The target was the ribosome assembly RNA-binding protein YhbY from a Marinimicrobia bacterium.

Target sequence: MEINSKQKQLLKGVAHNTKPSIIIGKDGLTPGTLQSIKKALESKELIKIKFNAFKDSKNELAKNIELETKSSIISKIGNVFIYFRQNPDIEKRKYFLDKEI

Starting minibinder: MKRLRFRIPAALEIAEALADAIDSGIDPETAEVVAEHIAYQAKRIIRLYRRERRRLERGEPEEEQ

Co-folded model of the target and the binder:
Amino acid sequence: MEINSKQKQLLKGVAHNTKPSIIIGKDGLTPGTLQSIKKALESKELIKIKFNAFKDSKNELAKNIELETKSSIISKIGNVFIYFRQNPDIEKRKYFLDKEI
Amino acid sequence: MKRLRFRIPAALEIAEALADAIDSGIDPETAEVVAEHIAYQAKRIIRLYRRERRRLERGEPEEEQ
Repeated sequence: MEINSKQKQLLKGVAHNTKPSIIIGKDGLTPGTLQSIKKALESKELIKIKFNAFKDSKNELAKNIELETKSSIISKIGNVFIYFRQNPDIEKRKYFLDKEI
Repeated sequence: MKRLRFRIPAALEIAEALADAIDSGIDPETAEVVAEHIAYQAKRIIRLYRRERRRLERGEPEEEQ
């Protein structure tokens, strides 16, 4: 899903006061952590993932998460990455990013 | 009409998030972007309901006054 710069600014603003849903610790990106990320995206669409470990390689790990979960990185603030994946089920969808520019 | 029913709860969540963000010191330019989106969604909901109401009035007059 392609998200333009205005839509990214919107989602960043909406996420401004939210707390991280997922924290990546010294165990890294385990299968269990990956499943937790997928569930969080399905329920919330817009989540923050904080890296408490792997700070030197966080950018690579963040891209791997994007690919594995089919989500989009919206913003990065220090060790926190904001991810978005729109729910295909309209009844569960919270963010309607109409493609009207 | 189904997609319209879910836009209202979604818009309310964004409005609540904006209030929290303002209390937390969000920059004014980003706050304006969020507010404009809330306004856009409200206008779209109104336009789509007006189109649906007029369609029913022309096509099925006994179902709607």

All structures and binding changes described here were computed by a model, not measured.

## Design 1: I26L

The I26L swap altered a binder loop, where Ile26 rested against the target's Gly13 and His16. For this variant, the predicted affinity declined. The model found no reliable docking arrangement, so I could only infer that moving the side chain's branch point spoiled the fit in this sequence.

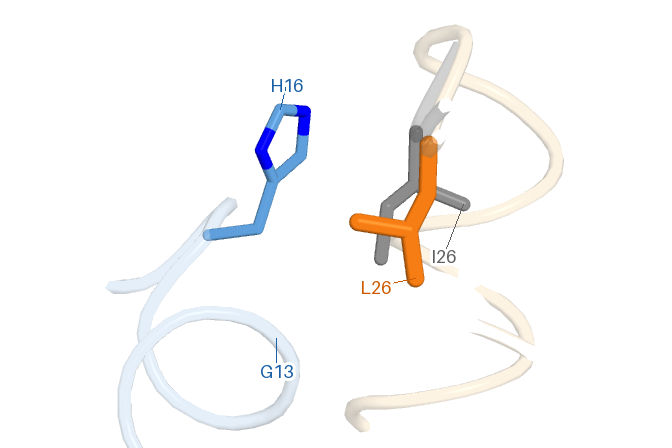
I26L beside target Gly13 and His16, with the old side chain gray, the new one orange and target residues blue. The close-ups each come from a single predicted structure, whose polar contacts are dashed; the text counts only contacts that most of the models share.

## Design 2: E13R, D20L, E36Q

The binder's Glu13, Asp20 and Glu36 met target Lys94, Asn17 and Lys6, respectively, the last through a salt bridge. Modelled binding after E13R, D20L and E36Q was weaker. The new contacts were uncertain, but removing acids beside two target lysines, and facing one with arginine, plausibly hurt the charge match.

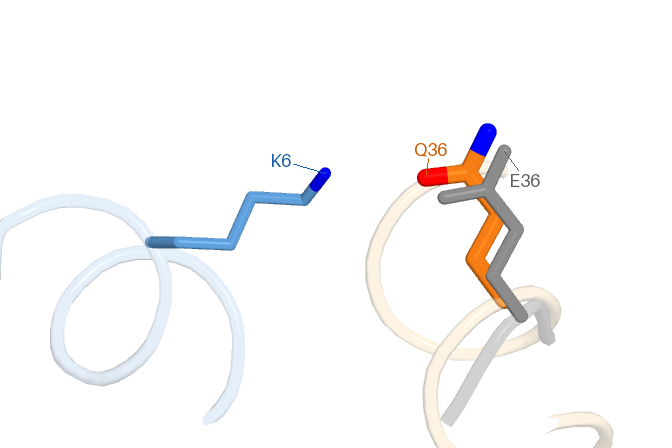
E36Q near target Lys6, overlaid on the parent's pose.

## Design 3: E13L, V33A, E36D

E13L and E36D changed the acids facing target Lys94 and Lys6, while V33A trimmed a valine lying against target Lys6, Gln9 and Leu10. The mutant was expected to bind less avidly than the parent sequence. It could not be placed reliably. Alanine may have covered too little surface, or the shorter aspartate may have fallen short of its lysine.

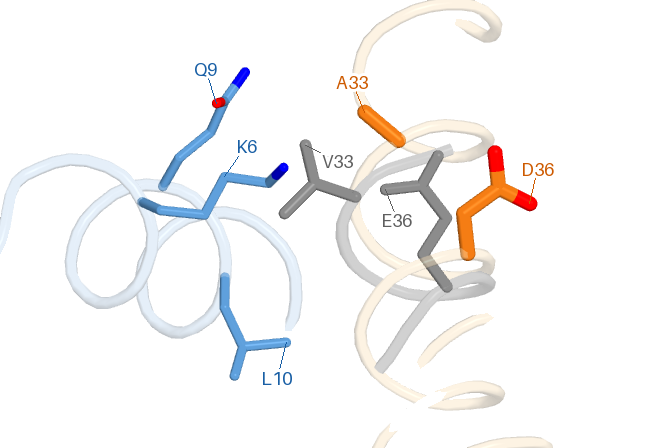
V33A and E36D on the parent's pose, with target Lys6, Gln9 and Leu10.

## Design 4: D20N, T30N, H37F

Before D20N, T30N and H37F, the binder's Asp20 touched target Asn17, its Thr30 hydrogen-bonded to target Gln9, and its His37 leaned on target Leu10. In the prediction, this design underperformed the parent sequence. With no trustworthy complex I could not separate the swaps, though each altered hydrogen-bonding groups at the interface.

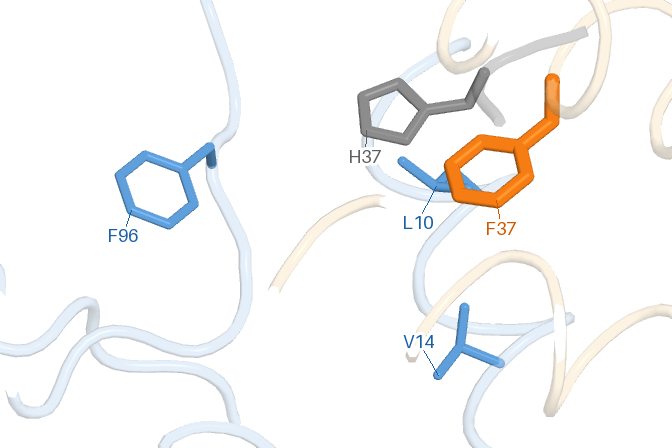
H37F on the parent's pose, among target Leu10, Val14 and Phe96.

## Design 5: E29D, V33I

E29D and V33I both fell in the binder's second helix, where Glu29 grazed target Gln9 and Val33 sat against target Lys6, Gln9 and Leu10. Per the model, the pair greatly enhanced recognition, and this became the parent sequence.

Asp29 stayed peripheral and Ile33 kept the valine's partners. Elsewhere, binder Arg3 reached target Glu91, binder Arg7 hydrogen-bonded to the target's Arg93 backbone, and binder Val34 met target Val14. The binder's Glu36 lost its salt bridge to target Lys6, and its Tyr40 left target Asp98. I suspected that isoleucine's extra carbon filled the space between helices better, but the swaps were not tried separately.

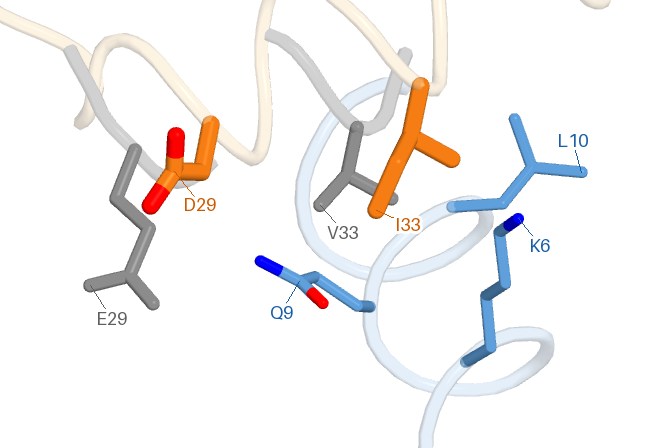
V33I and E29D with target Lys6, Gln9 and Leu10.

## Design 6: A17V, D20Q, R44A

A17V, D20Q and R44A replaced residues touching target Val14, Asn17 and Phe96, respectively. Put simply, the binder was predicted to stick much less tightly. No dependable interface emerged. Valine may have crowded a close helix contact, and alanine could not offer the aromatic ring the long side chain that arginine had.

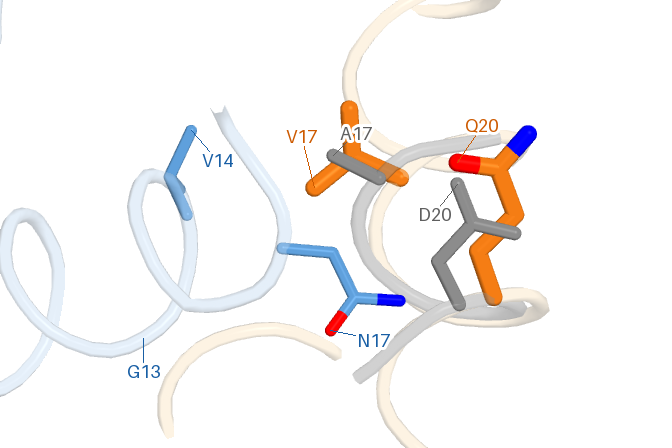
A17V and D20Q opposite target Gly13, Val14 and Asn17.

## Design 7: R3L, R7W

R3L removed an arginine salt-bridged to target Glu91, and R7W replaced one that hydrogen-bonded to the target's Arg93 backbone and lay against its Phe96. For this variant, the computed affinity fell steeply. The binder's position was unresolved, perhaps because neither hydrophobic replacement could reproduce arginine's charge and flexible reach.

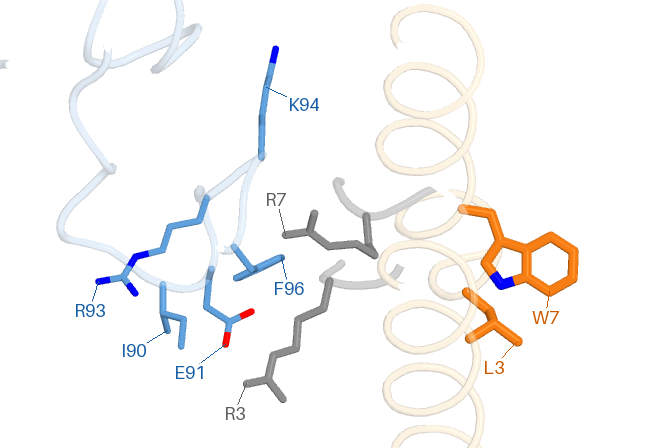
R3L and R7W on the parent's pose, near target Glu91, Arg93 and Phe96.

## Design 8: E13D, Y40F

E13D shortened the acid paired with target Lys94, and Y40F took the hydroxyl off a tyrosine touching target Phe96 and Ile101. Predicted binding afterward was much weaker. Binder Asp13 kept the salt bridge, while Phe40 retained only the contact with target Ile101. Losing the aromatic partner may have mattered, although so modest a change hardly explained the size of the drop.

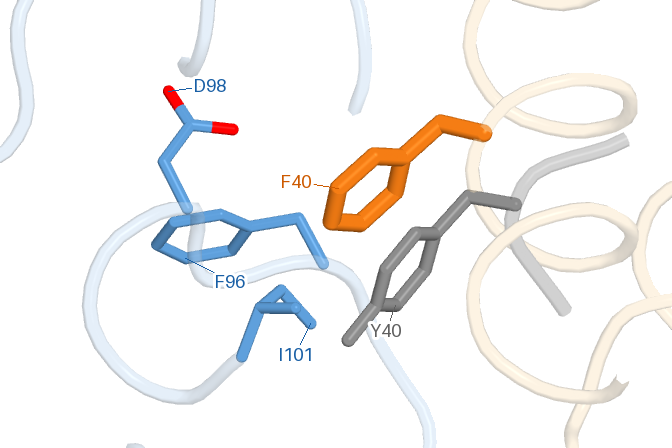
Y40F with target Phe96, Asp98 and Ile101.

## Design 9: E13Q, Y40Q

E13Q and Y40Q put glutamine at the same positions, facing target Lys94 and target Phe96 and Ile101. The mutant was expected to bind less avidly than the parent sequence.

Binder Gln13 traded the salt bridge for a hydrogen bond to the target's Lys94 backbone and contact with its Tyr95. Binder Gln40 held only target Ile101. Gains elsewhere, including a salt bridge from binder Arg7 to target Asp98, came with lost packing by the binder's Arg3 and Phe6. Both replacements for Tyr40 had given up target Phe96, which suggested that this contact was useful.

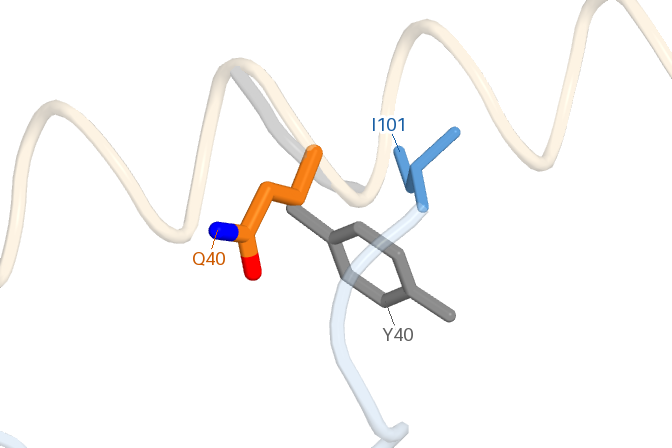
Y40Q beside target Ile101, with the parent laid onto the new pose.

## Design 10: A21G, I33V

A21G removed a methyl group touching target His16, and I33V restored the smaller residue against target Lys6, Gln9 and Leu10. As modelled, the design fell far short of the parent sequence. Its docking was uncertain. Glycine may have loosened the first helix, while valine probably gave back packing gained in design 5.

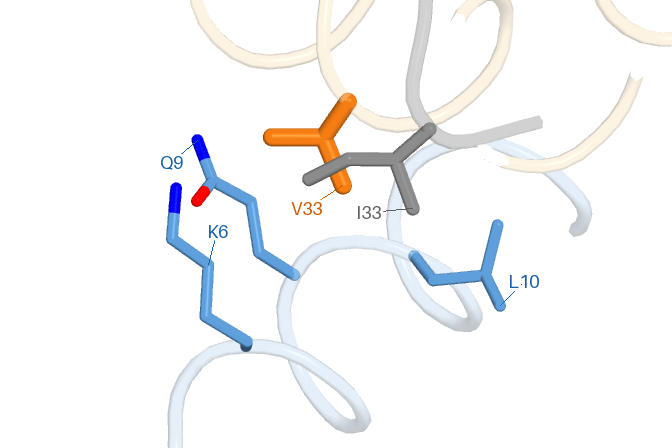
I33V against target Lys6, Gln9 and Leu10.

## Design 11: A17Y

A17Y put a large aromatic ring where binder Ala17 met target Val14. Per the model, this severely impaired recognition. There was no credible complex to inspect, but I suspected that tyrosine lacked room among its existing neighbours.

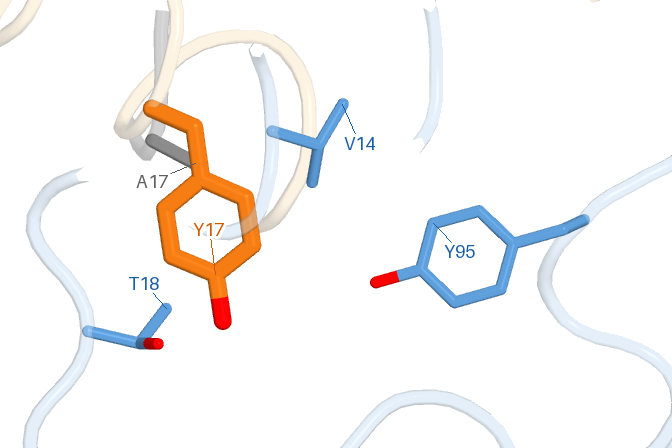
A17Y with target Val14, Thr18 and Tyr95.

## Design 12: A17E, V34A, Q41E

A17E and V34A changed residues that together covered target Leu10, Gly13 and Val14. Q41E replaced a glutamine that hydrogen-bonded to the target's Lys94 backbone and touched its Phe96. In short, the binder was predicted to hold far less tightly. Its placement was unclear, but alanine likely thinned the hydrophobic patch, and glutamate would lack glutamine's hydrogen-bond donor.

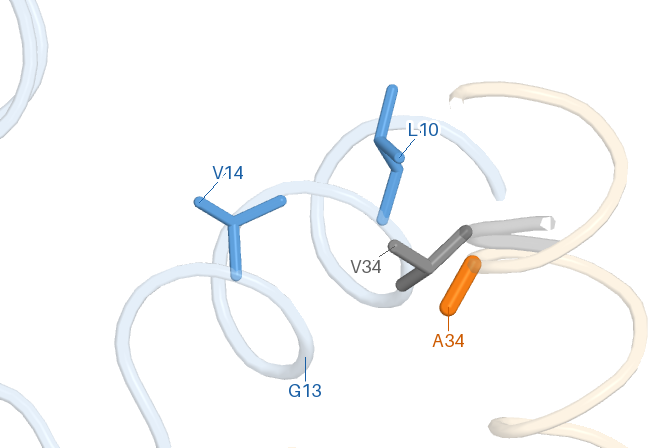
V34A on the parent's pose, with target Leu10, Gly13 and Val14.

## Design 13: I14T

I14T made binder Ile14, which rested on target Tyr95, smaller and more polar. For this variant, the predicted affinity dropped sharply. The model settled on no clear arrangement; threonine may have left a hydrophobic space underfilled.

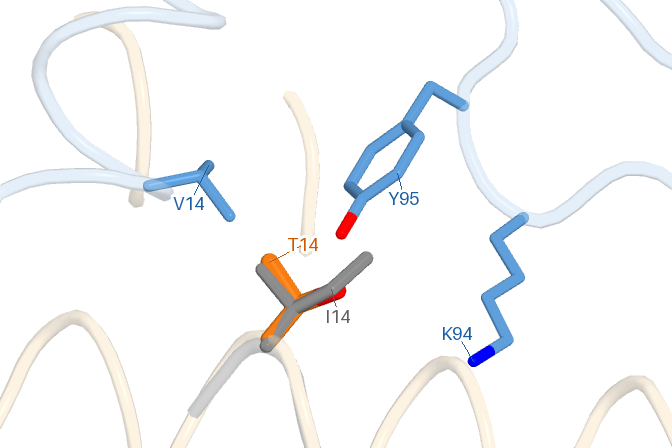
I14T near target Val14, Lys94 and Tyr95.

## Design 14: P9G

P9G replaced a proline in the binder's first helix that had no consistent target contact. Computed binding after the swap was stronger, and it joined the parent sequence.

Gly9 made no steady contact either. However, binder His37 gained a hydrogen bond to the target's Phe96 backbone, while binder Phe6 left target Glu91. The benefit was presumably indirect: removing proline's ring restored a backbone NH and may have let the helix settle differently.

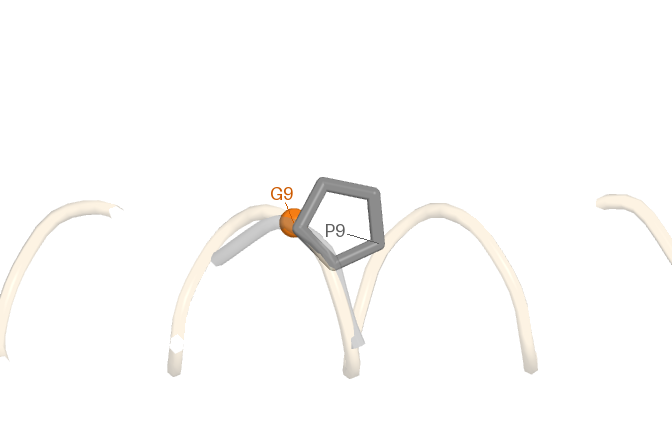
P9G, with no target residue close enough to draw.

## Design 15: I14Y, S24H, V34L

I14Y, S24H and V34L each enlarged a binder residue. Ile14 touched target Tyr95, Ser24 hydrogen-bonded to target Asn17, and Val34 fitted against target Leu10, Gly13 and Val14. The mutant was expected to bind far less avidly than the parent sequence. Crowding seemed likely, though no reliable structure showed it.

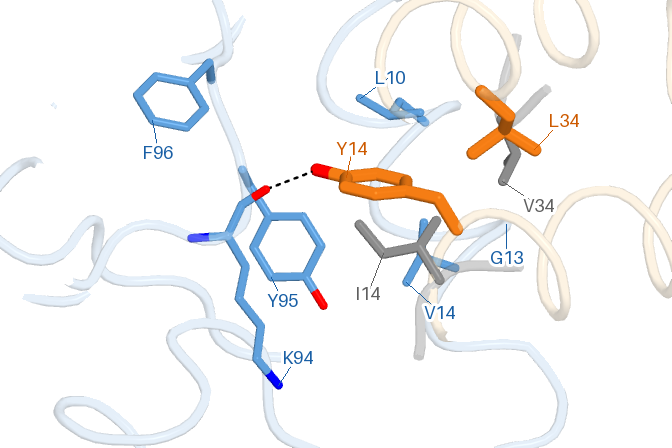
I14Y and V34L with target residues including Leu10, Gly13, Val14 and Tyr95.

## Design 16: I14T, A17Y, I26L

I14T, A17Y and I26L came together at positions touching target Tyr95, target Val14, and target Gly13 and His16, respectively. In the prediction, the design outperformed the parent sequence, and all three swaps were kept.

Binder Thr14 only brushed target Val14 and Tyr95, binder Tyr17 lay against target Thr18, and binder Leu26 kept the isoleucine's partners. Target Glu91 gained a backbone hydrogen bond from binder Arg7 and a salt bridge from binder Arg51, while the binder's Arg7 and Gln41 left target Phe96.

Each swap had been unfavorable alone, in an earlier parent. Perhaps the smaller threonine made room for the tyrosine one helical turn away, though Gly9, absent from those earlier designs, could also have contributed.

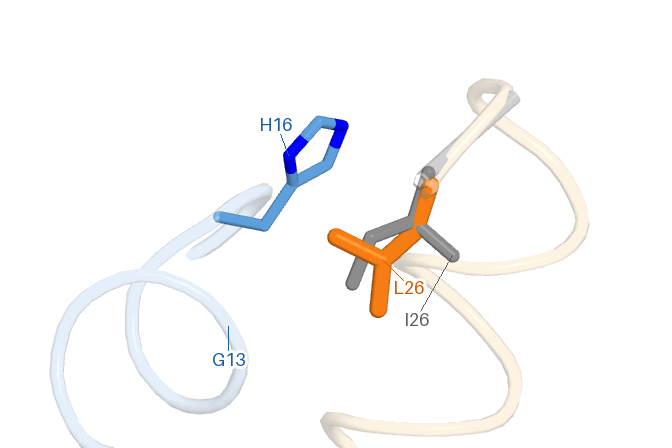
I26L alongside target Gly13 and His16.

## Design 17: E13P, Y17I, V34P

E13P replaced the salt-bridge partner of target Lys94, Y17I the ring on target Thr18, and V34P the valine against target Leu10, Gly13 and Val14. Put simply, the modelled binder stuck far less tightly. Its interface was undefined, and a proline in each helix probably distorted the scaffold.

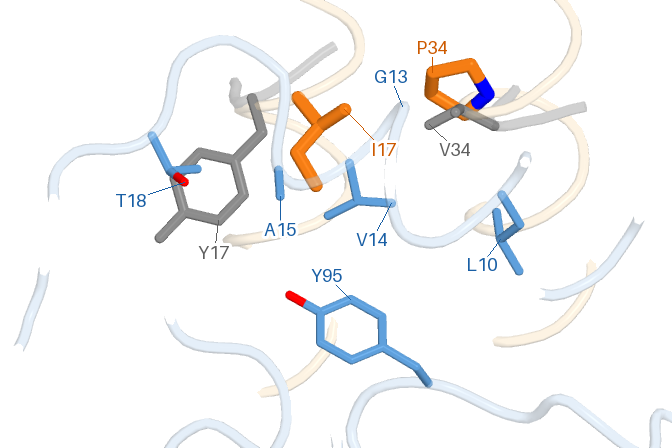
Y17I and V34P on the parent's pose, near target Leu10, Gly13, Val14 and Thr18.

## Design 18: D20S, R51Y

D20S shortened the residue touching target Asn17, and R51Y replaced the arginine paired with target Glu91. For this variant, the predicted affinity declined steeply. No convincing complex emerged. Tyrosine could not preserve the salt bridge, but serine may have shared the blame.

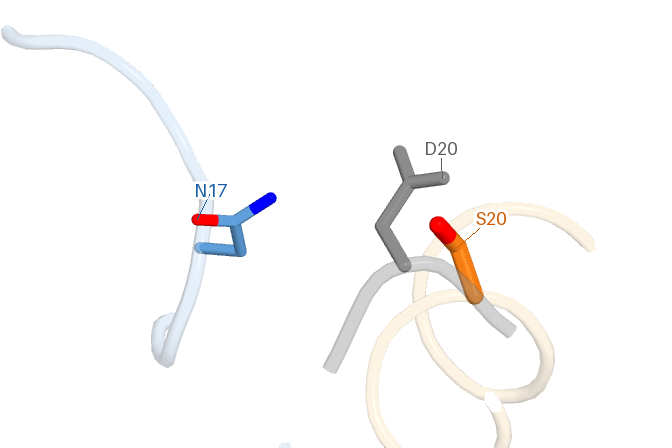
D20S on the parent's pose, beside target Asn17.

## The final sequence and the target's preferences

Design 16 was the best overall, carrying P9G, I14T, A17Y, I26L, E29D and V33I. Its interface was confidently modelled, and its predicted binding was far better than that of the starting sequence.

Final sequence: MKRLRFRIGAALETAEYLADAIDSGLDPDTAEIVAEHIAYQAKRIIRLYRRERRRLERGEPEEEQ

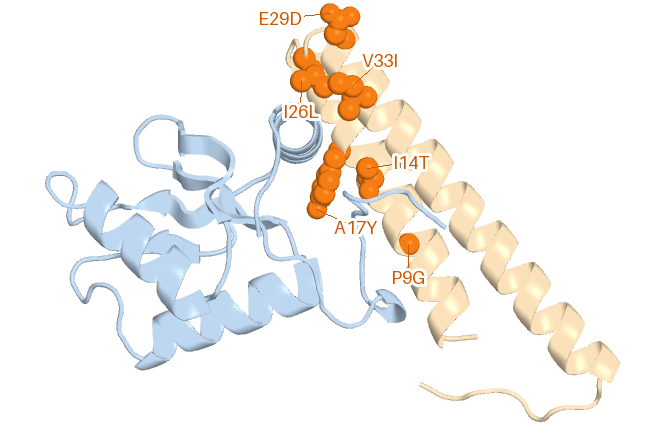
The final complex, with the target pale blue, the binder pale orange and side chains that differ from the start as orange spheres.

Along the target helix from Lys6 to His16, the predictions favored closely fitted aliphatic side chains: the binder's Ile33 and Val34, flanked by its Ala21 and Leu26, with its Thr30 hydrogen-bonding to target Gln9. Binder Thr14, Tyr17 and Leu26 were favored as a set, in a sequence already carrying Gly9.

Along target Glu91 to Phe96, they favored complementary charges and backbone hydrogen bonds. The binder's Glu13 paired with target Lys94 and its Arg51 with target Glu91, while its Arg7, His37 and Gln41 bonded to the main chain. Binder Phe6 lay along target Lys92 to Lys94, and the binder's His37, Tyr40 and Arg44 surrounded target Phe96.

The predictions argued against prolines in the binder's helices, removing its interface arginines, replacing its Glu13, Asp20 or Tyr40, and resizing its Val34. Most of those warnings came from combined swaps, so they applied less certainly to any single position.